# Fitting a nanobody to a small helix-turn-helix protein

How does a binder grip a surface that is greasy in some places and charged in others? This site, on a helix-turn-helix protein from Bacteroidota, mixes leucine, isoleucine and methionine with acidic and basic side chains and exposed backbone. Covering the nonpolar parts is generally favorable, but any polar group that loses its water needs a new partner.

Target sequence: MTILEIGDVMRKRRESLHLKQEDLSEMSGVGIKTIHLIEKGEGNPSYETLIKLFTILGMELIAKIKTIN

Starting nanobody (VHH): EVQLLESGGGEVQPGGSLRLSCAASGFTLSLYPMSWYRQAPGKQREWVSVIYLSGSTKYAESVKGRFTISRDNAKNTLYLQMSSLRAEDTAVYYCAKGGVYQRGGRLLYFPDYWGQGTLVTVKP

Computed backbone of the complex, before any changes:
């Protein structure tokens, strides 16, 4: 999953929850400029930053082992 | 594993004060929305308050100005300071991991973990 794809999913989820970027910022503690950049696919967020946002949005980061054979 | 353990409930006279505690284990409390709920006899469980990752807080209208949610990140513990207690505050109070509310109190999604509750009784 690319950062562009993560940003798109995050934005769609936030909008489906009827949350403004300002609301997400207040809840997550992540700066509004950072949220804006991530949603555009232009940021380089740390793991901790993504976890804070995803926790508010009801999302998870999952590491998946690729299937062999 | 996530565990939430409430304490501090008891009987109190109208106008009195109590502080509820919720000891959390199995996760870092400050990385999640943390909520208090309550359930009076014969009623549905209702939201009381939430504290978000930033420390921003929200309250149900019925408790605004009387209740204060807080946390101690070093102790991984959530608190609810209750004052000016009324008979209608009589309920089992639950600590919960999660729960996100938008402006106006509309629930976006429920907490995924709950404590066993602590009883608060405000005498008539």
């Amino acid at each position: 999953m690319t950062i562009l794809e993560i940003g798109d999913v995050m934005r769609k989820r936030r909008e489906s929850l009827h949350l403004k970027q300002e609301d997400l910022s207040e809840m997550s503690g992540v700066g509004i400029k950072t949220i804006h950049l991530i949603e555009k696919g232009e940021g380089n967020p740390s793991y901790e930053t993504l976890i804070k946002l995803f926790t508010i949005l009801g999302m998870e980061l999952i590491a998946k082992i690729k299937t062999i054979n | 594993e996530v565990q939430l353990l409430e304490s501090g409930g008891g009987e109190v006279q109208p106008g009195g004060s109590l502080r509820l505690s919720c000891a959390a284990s199995g996760f870092t409390l400050s990385l999640y929305p943390m909520s208090w709920y309550r359930q009076a006899p014969g009623k549905q469980r209702e939201w009381v308050s939430v504290i978000y990752l930033s420390g921003s807080t929200k309250y149900a209208e019925s408790v605004k100005g009387r209740f204060t949610i807080s946390r101690d990140n070093a102790k991984n513990t959530l608190y609810l300071q209750m004052s000016s207690l009324r008979a209608e505050d009589t309920a089992v109070y639950y600590c919960a991991k999660g729960g996100v509310y938008q402006r106006g109190g509309r629930l976006l999604y429920f907490p995924d973990y709950w404590g066993q509750g602590t009883l608060v009784t405000v005498k008539p």

All structures and outcomes here are computed predictions, untested by experiment. Each mutant is built on and compared with the template, meaning the best design so far. Residues are numbered sequentially along each chain, not by an antibody scheme.

## 1. What does Y109F do?

The binder's Tyr109, in CDR3, lies against target Ile56, Leu57 and Gly58 and hydrogen-bonds to the backbone of Thr55, Ile56 and Gly58. With phenylalanine there, computed binding goes down. The mutant cannot be placed reliably on the target, but the missing hydroxyl is the likely cause.

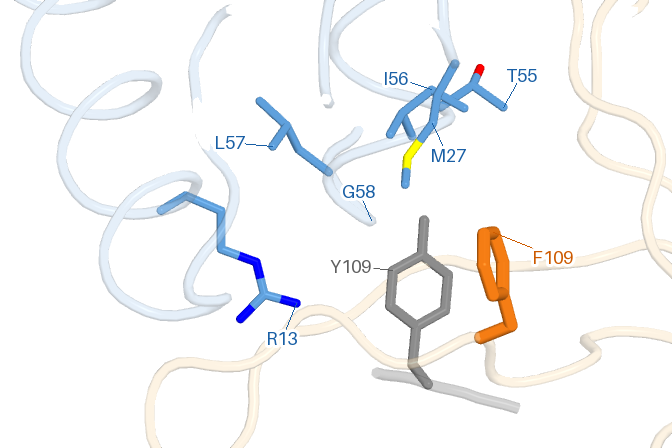
Y109F is overlaid on the template's pose near target Thr55, Ile56, Leu57 and Gly58, with the old side chain gray, the new one orange and target residues blue. Dashes in these pictures mark polar contacts in a single prediction; the text counts only contacts that most of the models share.

## 2. How does R106F fare?

This swap puts an aromatic ring in place of CDR3's Arg106, which only grazes target His18. Predicted affinity decreases sharply, and the binding geometry becomes uncertain. So faint a contact does not explain so large a loss.

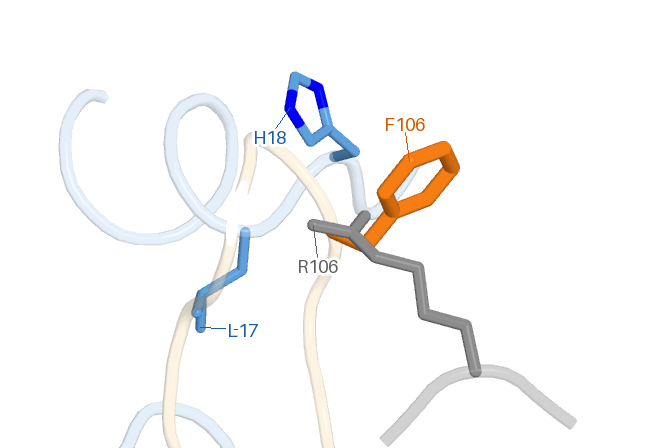
R106F is laid onto the template's pose beside target Leu17 and His18.

## 3. What happens with L53V/Y101H?

In CDR2, Leu53 makes a backbone-to-backbone hydrogen bond with target Met27 and rests against Ser28 and Lys52. CDR3's Tyr101 just brushes Met27. Changing them to valine and histidine is expected to reduce affinity, and no dependable complex emerges. Valine may be too short to fill leucine's place, though either swap could be responsible.

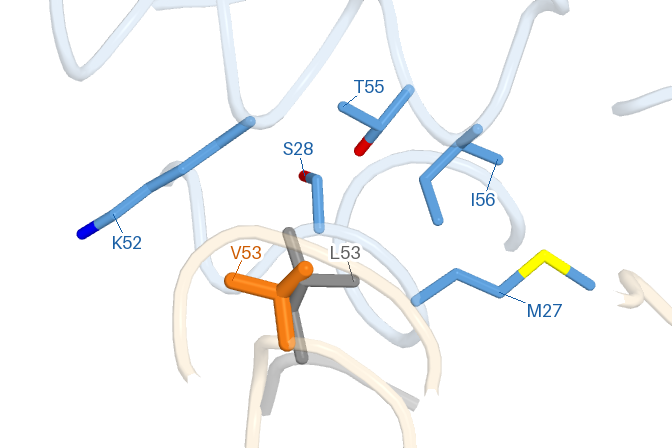
L53V appears among target Met27, Ser28, Lys52, Thr55 and Ile56.

## 4. What does Y109R change?

Arginine replaces the binder's Tyr109, which engages the target from Thr55 to Gly58. Computed binding goes up, and this mutant becomes the template.

Arg109 hydrogen-bonds to the backbone of target Thr55 and Ile56 and lies along Leu17, Leu57 and Gly58, despite the like charge of target Arg13 nearby. Tyrosine and arginine side chains can donate hydrogen bonds and phenylalanine's cannot, which suggests that this spot rewards a donor with a long reach.

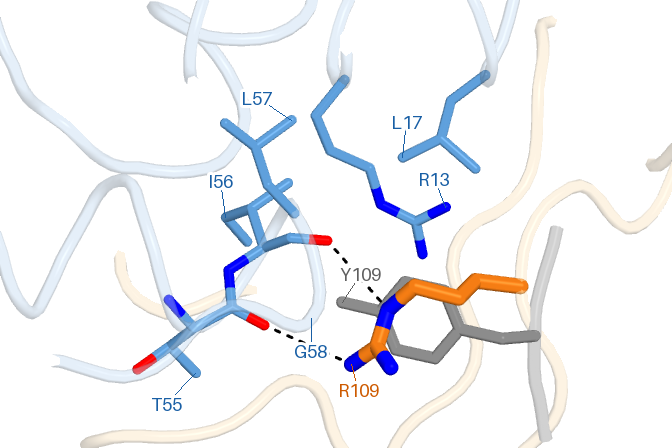
Y109R is shown with target Arg13, Leu17 and Thr55 through Gly58.

## 5. What comes of Y52M/L53Y?

Methionine replaces the binder's Tyr52, which leans on target Met27. Tyrosine replaces its neighbor Leu53, which bonds to the Met27 backbone and now touches target Lys52 and Ile56. Together they are expected to reduce affinity greatly, leaving no trustworthy placement. Moving the ring along by one position may spoil CDR2's fit, but the two effects cannot be separated.

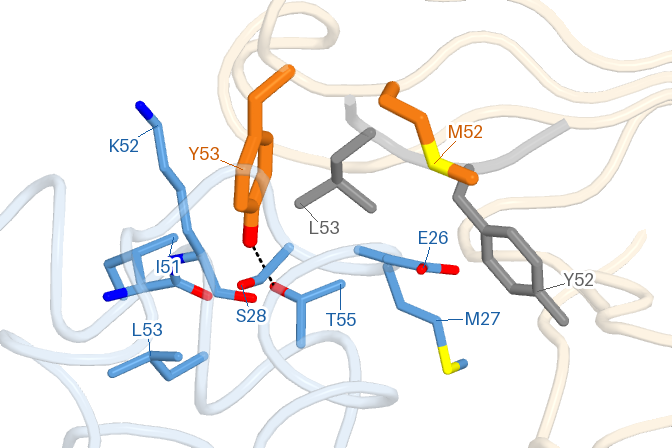
Y52M/L53Y is drawn near target Glu26, Met27, Ser28, Lys52 and Thr55.

## 6. How does CDR2 respond to S54W?

The binder's small Ser54 hydrogen-bonds to the backbone of target Glu26 and Met27. When tryptophan takes its place, computed binding goes down steeply and the complex is no longer well defined. A bulky indole probably cannot approach the backbone as serine does.

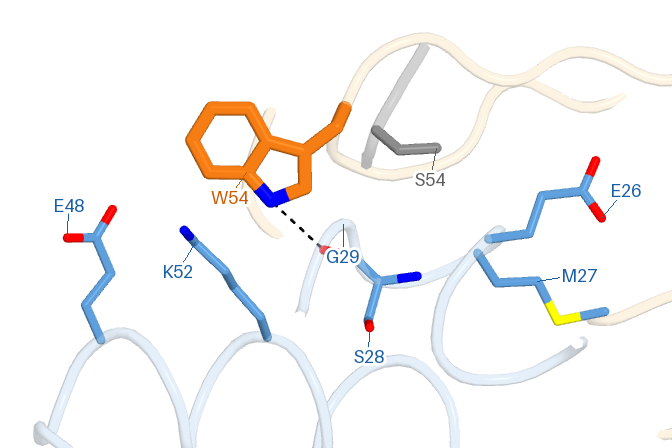
S54W is seen with target Glu26 through Gly29, Glu48 and Lys52.

## 7. What is the effect of V100M?

Val100 in CDR3 sits against the hydrophobic target pair Met27 and Ile56. With the longer methionine, predicted affinity decreases. Met100 touches the same pair, but the binder's Ser54 loses its backbone-to-backbone bond with Met27. The extra length seems to disturb CDR2 without reaching a new partner.

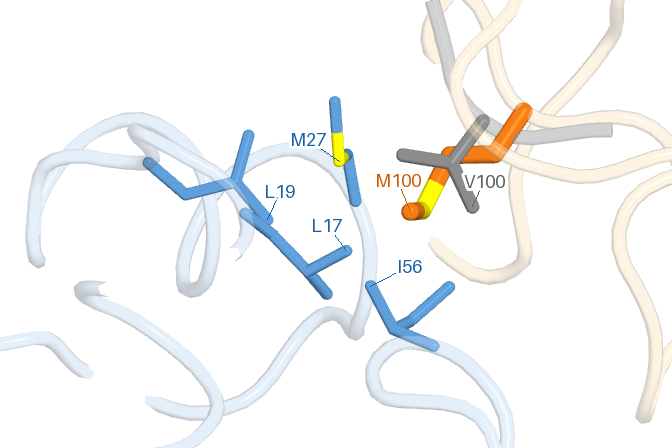
V100M is pictured with target Leu17, Leu19, Met27 and Ile56.

## 8. Where does S54R lead?

Here a long, positive arginine replaces the binder's Ser54, the partner of the target's Glu26 and Met27 backbone. Predicted affinity decreases by a wide margin, and the mutant's position on the target is unresolved. Although Glu26 is acidic, a close backbone fit apparently matters more here than an opposite charge.

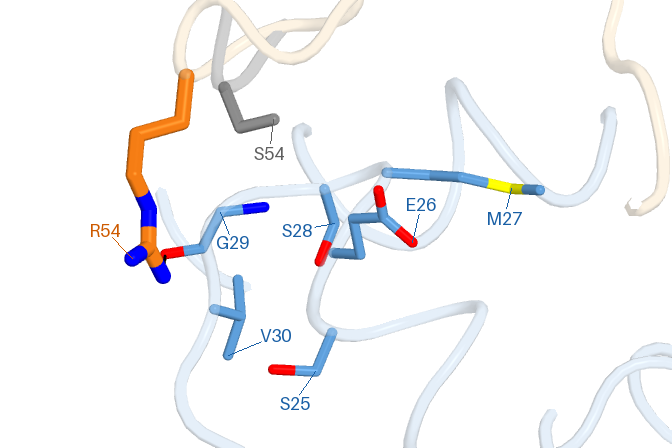
S54R is shown along target Ser25 through Val30.

## 9. What does Y32D/L108I do?

Aspartate replaces CDR1's Tyr32, which contacts target Thr55, and isoleucine replaces CDR3's Leu108, which contacts target Leu19. Computed binding is about the same, so the template stays.

Asp32 hardly reaches Thr55, while Ile108 meets both Leu17 and Leu19, and the binder's Arg109 is no longer close to target Arg13. Gains and losses may cancel, or both swaps may matter little.

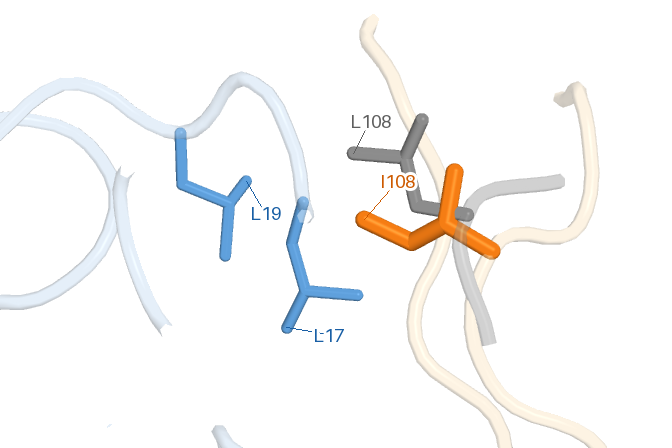
L108I appears beside target Leu17 and Leu19.

## 10. How does S54Y fare?

Tyrosine keeps a hydroxyl where the binder's Ser54 bonds to the backbone of target Glu26 and Met27, but mounts it on a ring. The swap is expected to reduce affinity. Tyr54 settles against target Gly29 and the hydrogen bonds disappear, probably because the ring is too large to preserve serine's geometry.

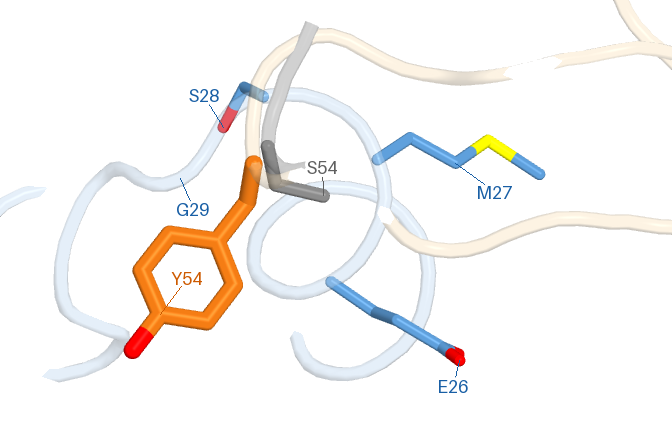
S54Y is drawn with target Glu26, Met27, Ser28 and Gly29.

## 11. What happens with Q102T?

CDR3's Gln102 has only a glancing contact with target His18. Threonine leaves predicted affinity essentially unchanged and is not kept. Thr102 has no lasting target contact, and the binder's Pro33 loses its contact with target Ile56, so neither interaction appears essential.

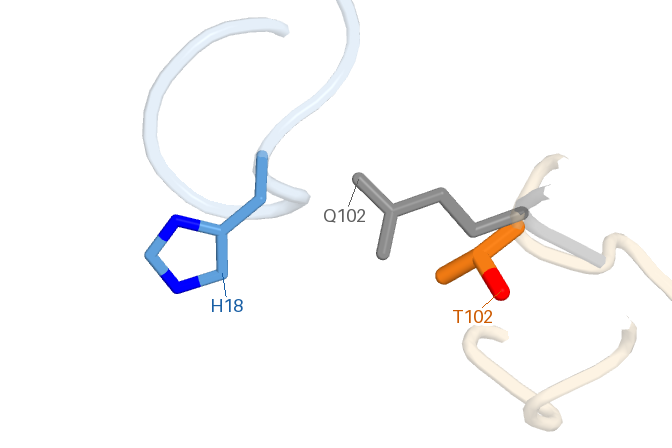
Q102T is shown with target His18.

## 12. What does P33L change?

In the template, CDR1's Pro33 rests on target Ile56. Swap it for leucine and computed binding goes down. Leu33 still meets Ile56, and the binder's Tyr52 gains contact with target Glu26. However, binder Ser54 loses its backbone-to-backbone bond with Met27, and binder Leu108 leaves Leu19. As with V100M, added bulk may shift contacts elsewhere.

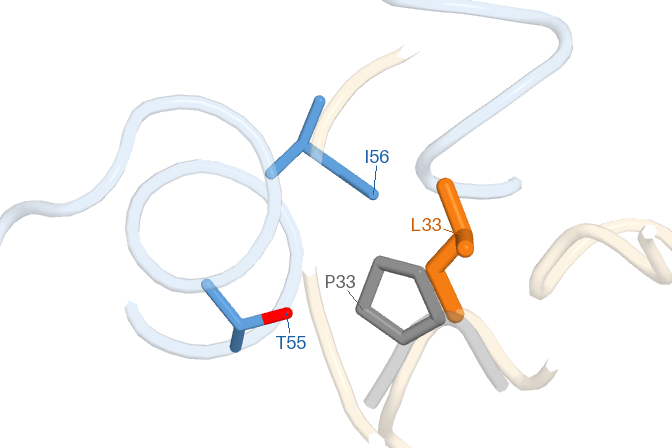
P33L is seen next to target Thr55 and Ile56.

## 13. How does CDR1 respond to L31D?

The binder's Leu31, which only skims target Thr55, becomes a negatively charged aspartate. Predicted affinity increases, and the swap joins Y109R in the template. Asp31 is just as peripheral, and the binder's Pro33 loses contact with target Ileu56, so the contacts do not explain the gain. A polar residue may simply suit this edge better.

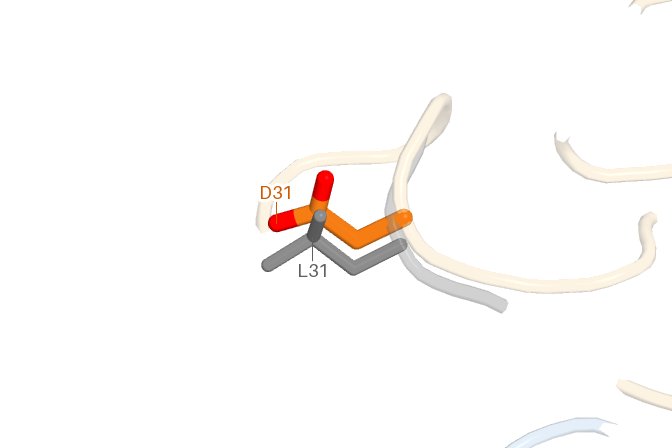
L31D is shown with no target residue near enough to draw.

## 14. What is the effect of Q102S?

Serine shortens the binder's Gln102, at the fringe of target His18. This is expected to enhance affinity, and the swap is carried forward. Ser102 makes no persistent contact with the target. Since threonine was neutral on an earlier template, the benefit may lie in how a small, unbranched residue shapes CDR3.

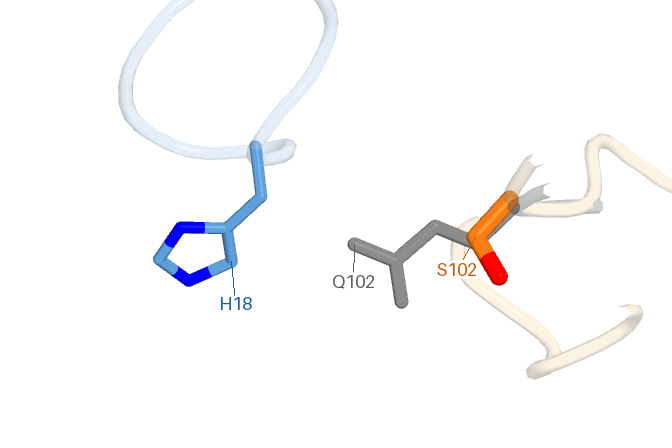
Q102S is pictured with target His18.

## 15. Where does Y52F lead?

This swap removes only the hydroxyl from the binder's Tyr52, which lies against target Met27. Computed binding goes down dramatically, with no reliable arrangement of the two proteins. That contact alone does not explain the loss, though the hydroxyl might help organize CDR2 or its surroundings.

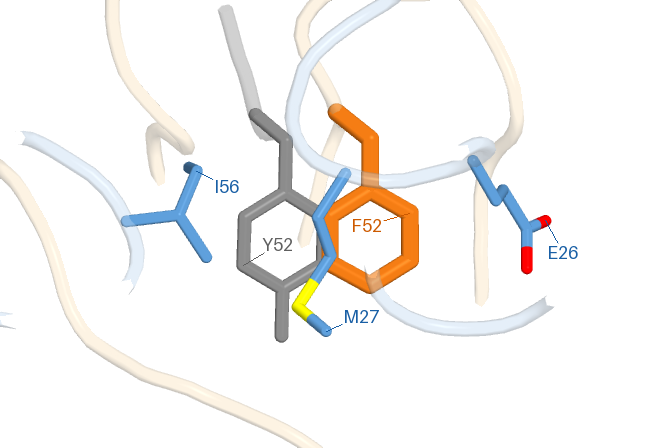
Y52F appears with target Glu26, Met27 and Ile56.

## 16. What comes of D31S/F110P?

Serine replaces the binder's Asp31, which scarcely meets target Thr55, and proline replaces CDR3's Phe110, which has no regular target partner. Predicted affinity increases, and both swaps enter the template.

Neither new residue adds a contact, but the binder's Arg103 gains a salt bridge to target Glu22 while giving up some packing against Asp23. Proline may restrain CDR3 in a useful shape, although the credit belongs to the pair.

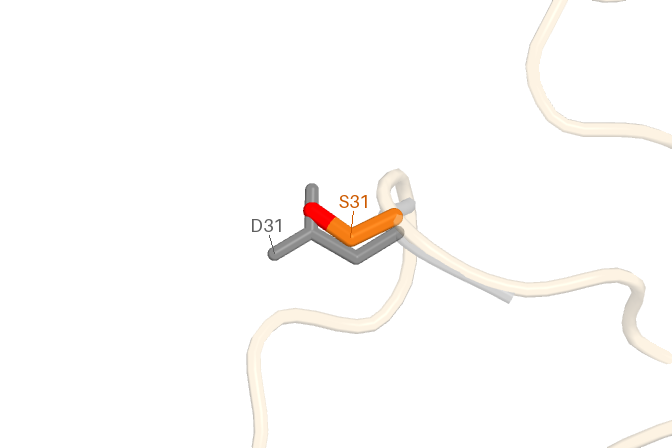
D31S is shown without target residues, as none lies close enough.

## 17. How does Y32F/L53Y fare?

The binder's Tyr32, against target Thr55, becomes phenylalanine. Its Leu53, which bonds to the target's Met27 backbone and touches Lys52 and Thr55, becomes tyrosine. The result is a large decrease in predicted affinity.

Phe32 still meets Thr55, but Tyr53 keeps only the Lys52 contact, and binder Ser56 no longer nestles against target Glu26. New contacts from binder Ser31, Pro33 and Val100 do not compensate. L53Y is the likelier culprit, since both mutants carrying it fare badly, but it is never tested alone.

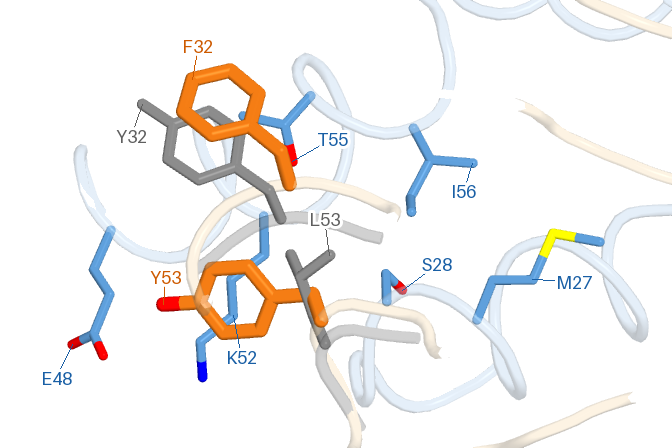
Y32F/L53Y is drawn among target Met27, Ser28, Lys52, Thr55 and Ile56.

## 18. What does Y52V/S54K do?

Valine replaces the binder's Tyr52 beside target Met27, and lysine replaces its Ser54 at the Glu26 and Met27 backbone. Computed binding goes down a long way, and no clear binding mode remains. Either swap could be to blame, as the earlier changes at both positions are also unfavorable.

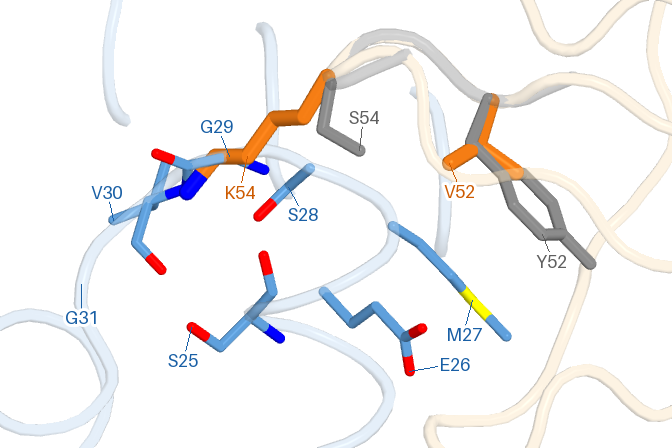
Y52V/S54K is overlaid on the template's pose along target Ser25 through Gly31.

## What this target wants from a binder

The best design is mutant 16, which carries L31S/Q102S/Y109R/F110P relative to the start. Its predicted affinity is far higher, and its interface is modelled with confidence.

Final sequence: EVQLLESGGGEVQPGGSLRLSCAASGFTLSSYPMSWYRQAPGKQREWVSVIYLSGSTKYAESVKGRFTISRDNAKNTLYLQMSSLRAEDTAVYYCAKGGVYSRGGRLLRPPDYWGQGTLVTVKP

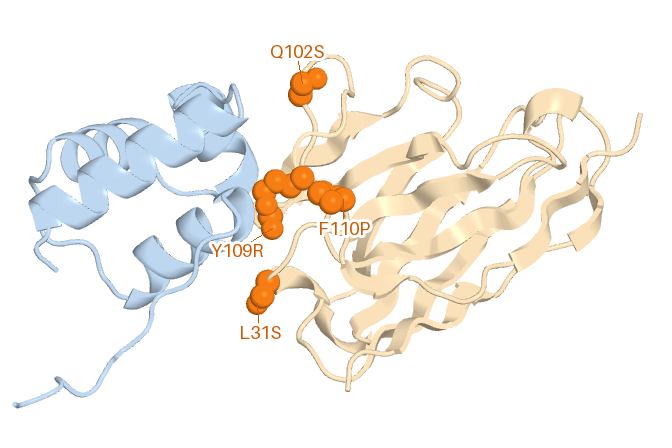
The final complex shows the target in pale blue and the binder in pale orange, with side chains that differ from the start as orange spheres.

The predictions favor a closely fitted CDR2 around target Glu26 and Met27. That means tyrosine with its hydroxyl at binder position 52, leucine at 53 and a small serine at 54 to bond with the backbone, while Ser56 hydrogen-bonds to Glu26. In CDR1, Tyr32 covers target Thr55, though it may be replaceable.

In CDR3, the favored design uses compact Val100 against target Met27 and Ile56, an aliphatic residue at 108 against target Leu19, and Arg103 for salt bridges to target Glu22 and Asp23. Position 109 prefers a long hydrogen-bond donor for the backbone of target Thr55 and Ile56, with arginine the best of those tried. At the margins, the predictions favor small polar residues at binder positions 31 and 102, with Pro110 supported only alongside Ser31.

The predictions argue against adding bulk at binder positions 33, 54 and 100, and probably 53, and against phenylalanine at 52, 106 or 109. Even a residue that hardly meets the target, such as the binder's Arg106, can matter greatly to computed binding.